Designing a minibinder against a Kitasatospora recombinase family protein

The target was a recombinase family protein from Kitasatospora, possibly a single domain of it.

Target sequence: MTLSPARARAAIYLRCYPYDRWEMLSQLHALQDHAAALGLACPRVLIDSVGSSCLERAGLRSLLAMAAAGDVDTVLVPGPWAFSLDEPTARSVAGFLHSTGAQVVELPRGLCAA

Starting binder: NSSDKKELRKFARKIAKKFGGKISPKNIEIAVEMAIEALKRGKSLSLAKALIKINLIIIASDAQ

Every structure and outcome here was computed, and none was tested in the laboratory.

Candidate 1. We begin with Leu47 to Arg and Ser61 to Ala, both in the binder's third helix. The modelled interaction got stronger, making this the current lead. Leu47 had rested on the target's Ala68 and Phe96, whereas arginine, long and polar at its tip, hydrogen-bonded to the Ala68 backbone and reached Thr100. Ala61 gave up serine's hydrogen bond to target Thr89 but still touched it, now joined by binder Ile57. Either replacement could have helped.

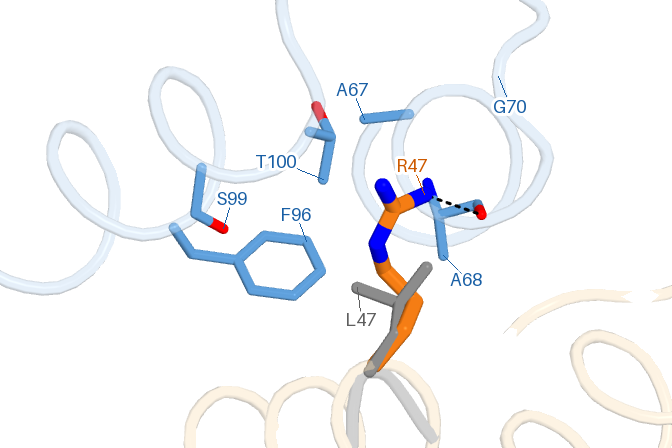
Leu47 to Arg near target Ala68, Phe96 and Thr100, with the old side chain gray, the new one orange and the target's residues blue. These views use one predicted model apiece and draw its polar contacts as dashes; some don't hold up in repeat predictions, and the text doesn't count them.

Candidate 2. With Arg41 to Lys, Ile58 to Thr and Asp62 to Phe, predicted affinity was far lower than the current lead's. The binder sat differently, without the salt bridges from Arg41, in its second helix, to target Asp71 and from Asp62, in its third, to target Arg57. Thr58 left the target's hydrophobic Leu60 and Val93 for Leu55 and Arg61, while Phe62 lay against Arg15, Asp48, Ala58 and Leu60.

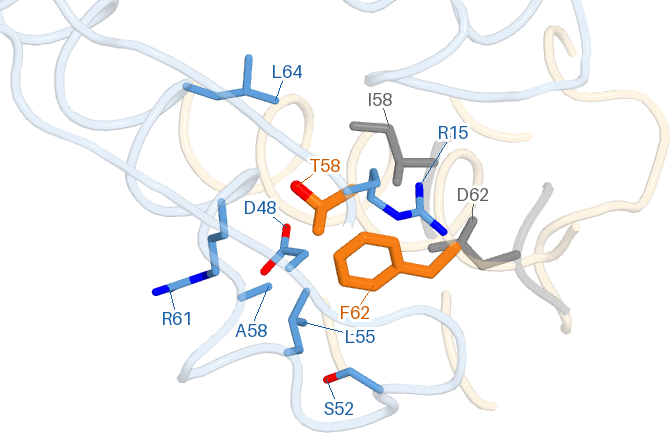
Asp62 to Phe and Ile58 to Thr, with target Arg15, Asp48, Leu55 and Arg61.

Candidate 3. Met34 to Phe and Asn55 to Leu weakened the modelled interaction. Phe34, in the second helix, met target Arg61 and Ala65 just as methionine had. The new leucine also leaned on that arginine, where asparagine had only grazed target Leu64. These contacts did not explain the loss.

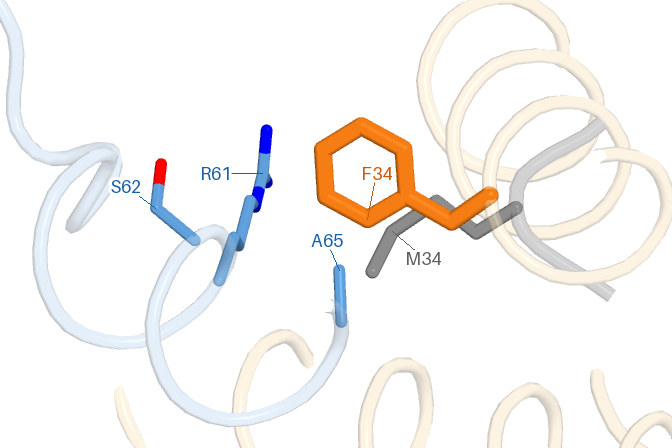
Met34 to Phe beside target Arg61 and Ala65.

Candidate 4. Next came Ala61 to Ile and Asp62 to Ala, and predicted affinity fell sharply. No reliable binding arrangement emerged. Alanine could not replace the salt bridge to target Arg57, and branched isoleucine may have been awkward against target Thr89.

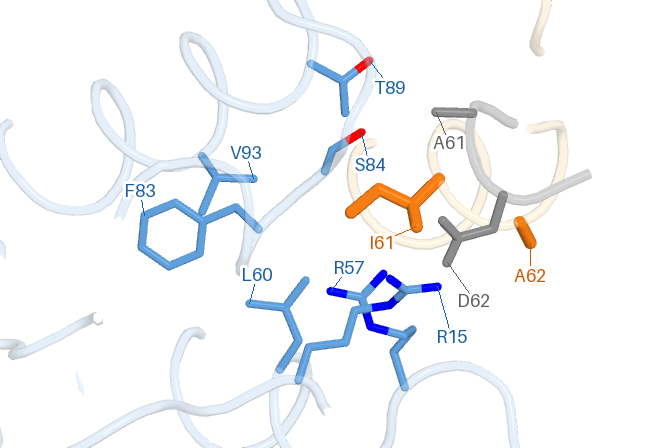
Ala61 to Ile and Asp62 to Ala, with target Arg57 and Thr89.

Candidate 5. Ile58 to Leu, Ala61 to Ile and Asp62 to Ser made the modelled interaction much weaker. Again the binder could not be placed with confidence. As in candidate 4, position 61 grew and position 62 lost its charge, so the leucine, facing target Leu60 and Val93, could not be judged alone.

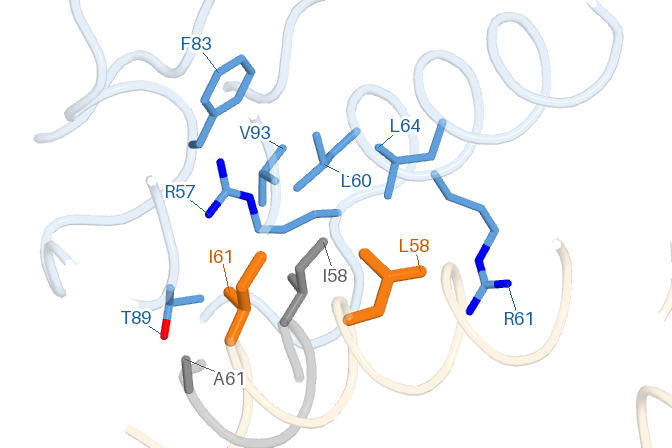
Ile58 to Leu and Ala61 to Ile, with target Leu60, Thr89 and Val93.

Candidate 6. For Arg41 to Ile, Lys43 to Arg and Arg47 to Gln, predicted affinity was much lower. Arg43, in a binder loop, added hydrogen bonds to the backbone of target Ala68 and Ala69. But Ile41 kept only the contact with Ala69, losing Asp71, and the shorter Gln47 no longer held the target steadily. Those losses probably outweighed the gain.

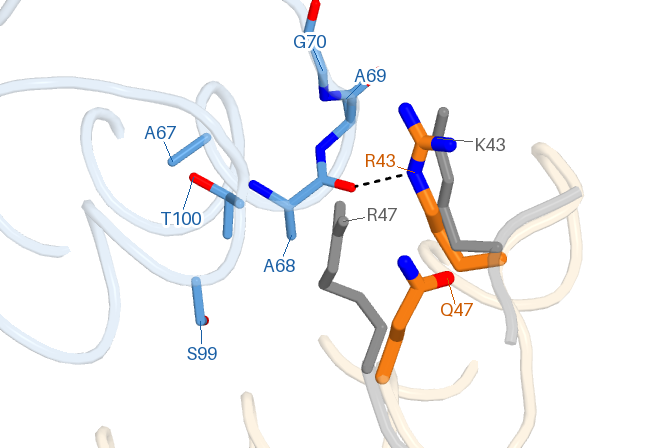
Lys43 to Arg and Arg47 to Gln near target Ala68, Ala69 and Thr100.

Candidate 7. Pairing Met34 to Phe with Arg41 to His greatly weakened the modelled interaction. Phe34 stayed on target Arg61 but left Ala65. Histidine, shorter than arginine and mostly uncharged, held neither target Ala69 nor Asp71, which may account for part of the drop.

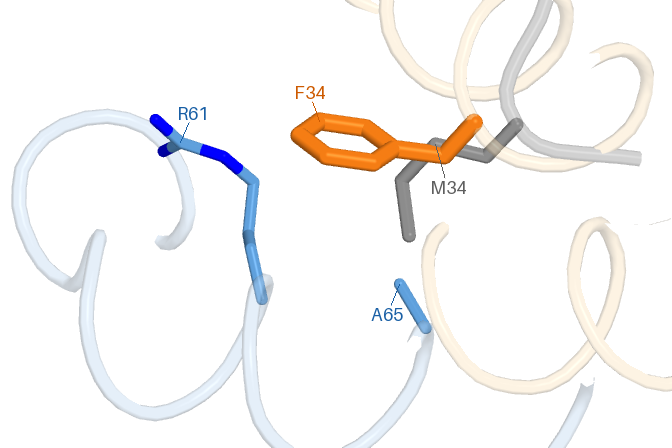
Met34 to Phe, with target Arg61 and Ala65.

Candidate 8. Predicted affinity was far lower with Ile30 to Leu, Leu51 to Ile and Ala63 to Val. No dependable complex was found. Ile30 and Ala63 had made little or no contact, whereas Leu51 had nestled among target Leu64, Ala68 and Phe96. That made position 51 the likeliest suspect, since isoleucine branches closer to the backbone.

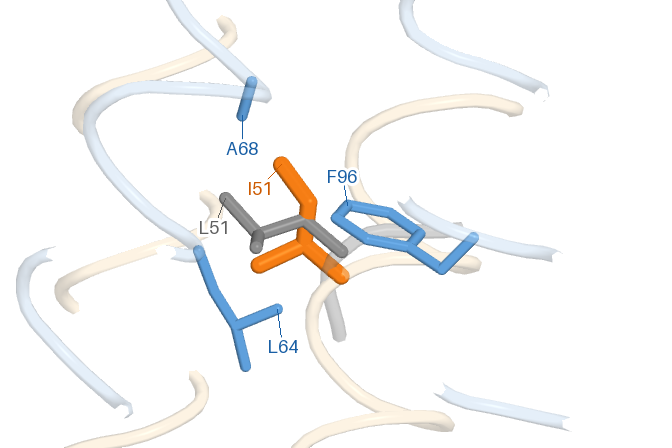
Leu51 to Ile among target Leu64, Ala68 and Phe96.

Candidate 9. Ile54 to Leu and Asp62 to Glu gave a weaker modelled interaction. Glutamate preserved the salt bridge to target Arg57, and Leu54 kept the target's Ser92, Val93 and Phe96. It also reached Leu64, which binder Leu51 lost. Shape may have mattered here even with the chemistry conserved.

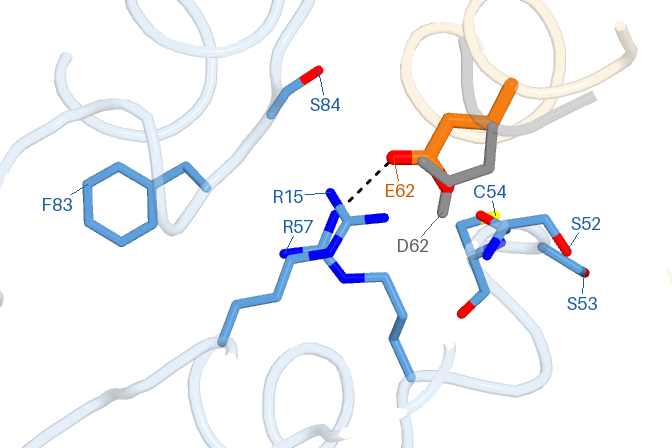
Asp62 to Glu near target Ser53, Cys54 and Arg57.

Candidate 10. Ile57 to Tyr and Ile58 to Trp lowered predicted affinity steeply. Tyr57 only brushed target Thr89, where isoleucine had fitted closely. Trp58 kept target Leu60 but traded Val93 for Arg57 and Arg61. The rings were perhaps too bulky for these sites.

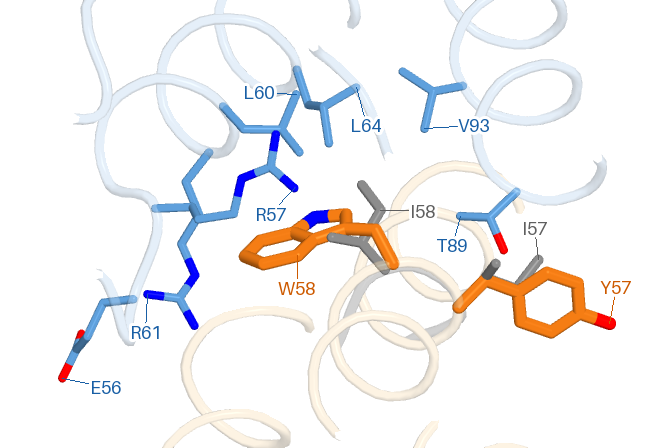
Ile58 to Trp and Ile57 to Tyr, with target Arg57, Leu60, Thr89 and Val93.

Candidate 11. The modelled interaction got weaker with Arg41 to Leu and Ala61 to Arg. Leucine touched target Ala69 but could not pair with Asp71. The binder's new arginine merely skimmed target Asp86, Pro88 and Thr89, and binder Ile57 came off Thr89. A new hydrogen bond from binder Asp62 to target Ser84 apparently did not compensate.

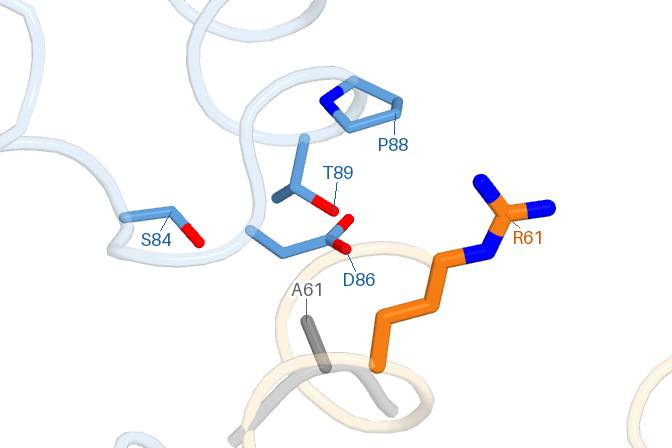
Ala61 to Arg beside target Asp86, Pro88 and Thr89.

Candidate 12. Asp4 to Lys and Asn55 to Tyr raised predicted affinity, and this became the current lead. Position 4, in the first helix, had no lasting target contact either way. Tyr55 settled against target Arg61, a good partner for an aromatic ring. Binder Lys26, Ile30 and Ile54 gained target Leu55, Arg61 and Leu64 respectively, while Met34 lost Ala65. Tyrosine was the likelier contributor, though the charge reversal could have helped.

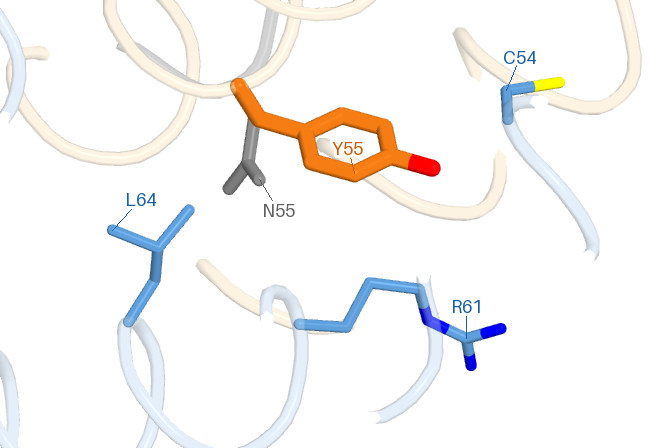
Asn55 to Tyr near target Cys54, Arg61 and Leu64.

Candidate 13. After Met34 to Glu and Ile59 to Tyr, the modelled interaction was far weaker than in the new lead. Despite its opposite charge, Glu34 left target Arg61 and only grazed Ala65, suggesting that methionine's nonpolar surface had been useful. Tyr59 swapped a faint contact with target Cys54 for one with Arg61, and the recent gains at binder Lys26, Ile30 and Ile54 vanished.

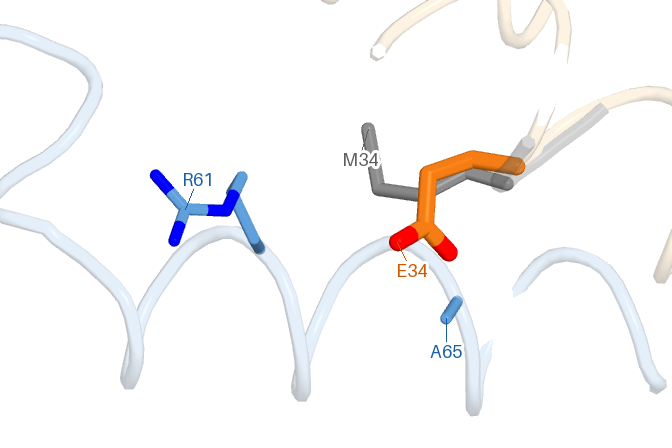
Met34 to Glu, with target Arg61 and Ala65.

Candidate 14. Lys43 to Ser, Ala50 to Met and Ile57 to Ser brought predicted affinity down. The serines were probably too short: Ser43 lost lysine's packing and backbone hydrogen bond at target Ala69, and Ser57 scarcely reached target Thr89. Met50 lay on target Phe96, as alanine had. Elsewhere, binder Arg47 and Tyr55 gained contacts while Lys26 and Arg41 lost some.

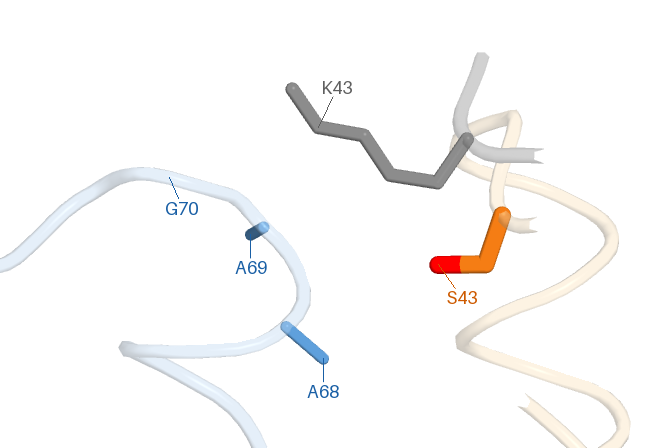
Lys43 to Ser beside target Ala68, Ala69 and Gly70.

Candidate 15. With Lys26 to Tyr and Arg41 to Met, the modelled interaction weakened. Lys26, in the second helix, had rested on target Leu55, but tyrosine only skirted Glu56 and Arg61. Met41 hardly met target Ala69 and, like every other replacement there, lost the bridge to Asp71.

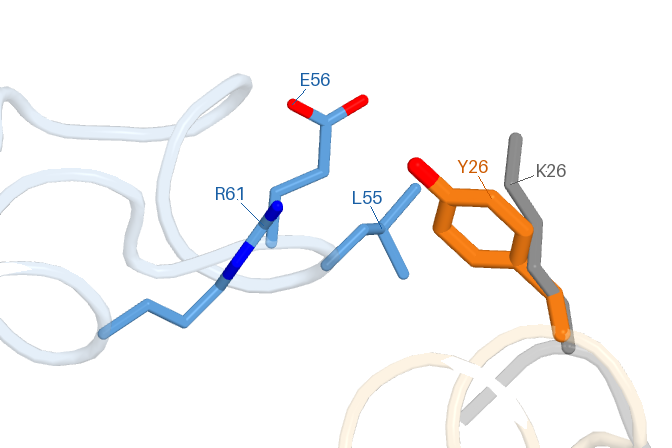
Lys26 to Tyr near target Leu55, Glu56 and Arg61.

Candidate 16. Met34 to Gln, Leu51 to Ile and Ile57 to Leu left predicted affinity much lower. Gln34 loosened its hold on target Arg61, and Ile51 lost target Leu64, consistent with the suspicion from candidate 8. Leu57 kept target Thr89. Binder Asn27 took over target Leu55 from Lys26, while Ile30 and Arg47 also shed contacts.

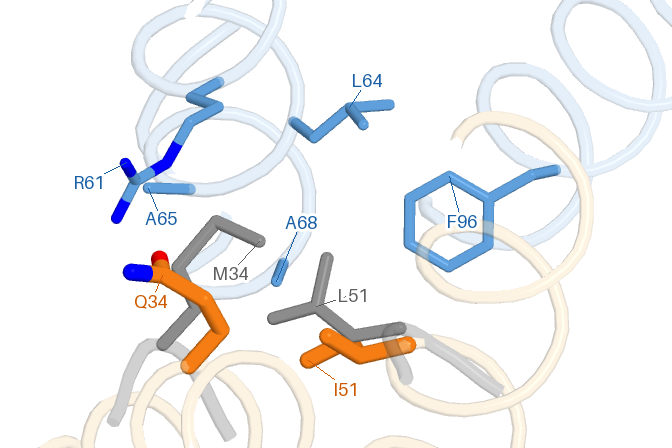
Leu51 to Ile and Met34 to Gln, with target Arg61, Leu64 and Phe96.

Candidate 17. Asn27 to Glu, Ala38 to Val and Ile59 to Ala strengthened the modelled interaction, and all were carried into the current lead. Position 27 shifted from target Cys54 to Leu55, and the larger Val38 closed on target Ala68. Ala59 sat against target Cys54, which isoleucine had only grazed. Binder Tyr55 and Ile58 reached that cysteine too, the tyrosine hydrogen-bonding to its backbone, though Ile30 left target Arg61. The smaller residue at 59 may have made room, but no replacement was tested alone.

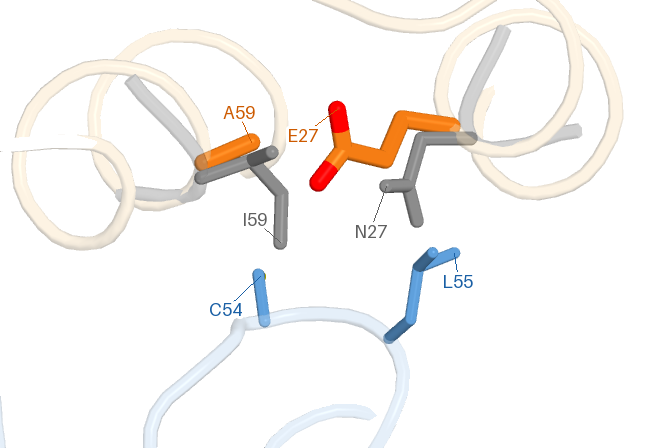
Asn27 to Glu and Ile59 to Ala beside target Cys54 and Leu55.

Candidate 18. Met34 to Leu, Ile54 to Val and Ile58 to Val left predicted affinity essentially unchanged, and the current lead stayed. Leu34 kept target Arg61, Val54 kept isoleucine's partners, and Val58 exchanged target Val93 for Thr89. Binder Ile57 gained target Ser92, while Leu51 lost Ala68 and Tyr55 lost its hydrogen bond. This set of similar nonpolar side chains seemed to be tolerated.

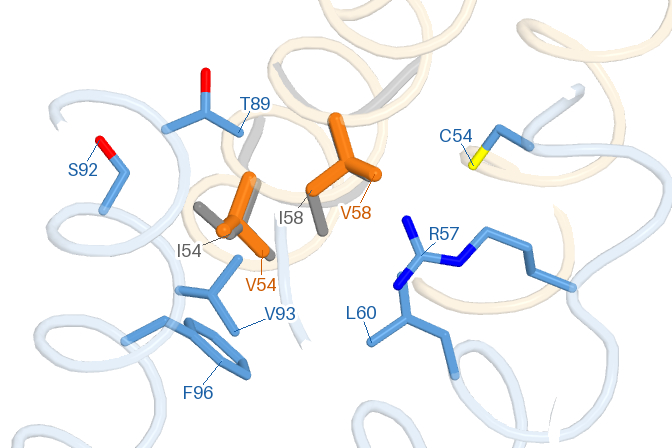
Ile58 to Val and Ile54 to Val, with target Leu60, Thr89, Val93 and Phe96.

The best design was candidate 17, which also carried the replacements from candidates 1 and 12. Its interface was confidently modelled, and its predicted affinity was far higher than at the start.

Final binder: NSSKKKELRKFARKIAKKFGGKISPKEIEIAVEMAIEVLKRGKSLSRAKALIKIYLIIAAADAQ

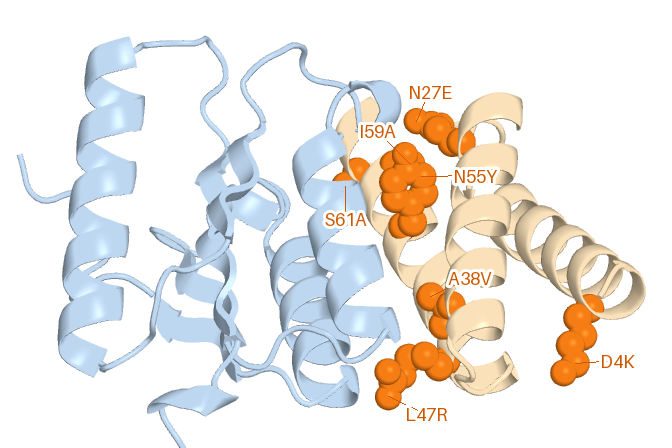
The final complex, with the target pale blue, the binder pale orange and the side chains that differ from the start as orange spheres.

So what did this target want? Although replacements always came in groups, the predictions favored a nonpolar face on the binder's third helix. Leu51 met target Leu64, Ala68 and Phe96, and isoleucine or valine at 54 and 58 covered the patch around target Leu60 and Val93. Ile57 and a small Ala61 suited target Thr89.

Around that core, they favored salt bridges from binder Arg41 to target Asp71 and from binder Asp62 to target Arg57. Binder Lys43, Arg47 and Val38 lay around target Ala68 and Ala69. Target Arg61 took methionine or leucine at 34 and tyrosine at 55, while target Cys54 and Leu55 were met by binder Ala59, Lys26 and Glu27.

The predictions argued against giving up either salt bridge, and against isoleucine at 51, polar or aromatic side chains at 34, rings at 57 to 59, and bulk at 61.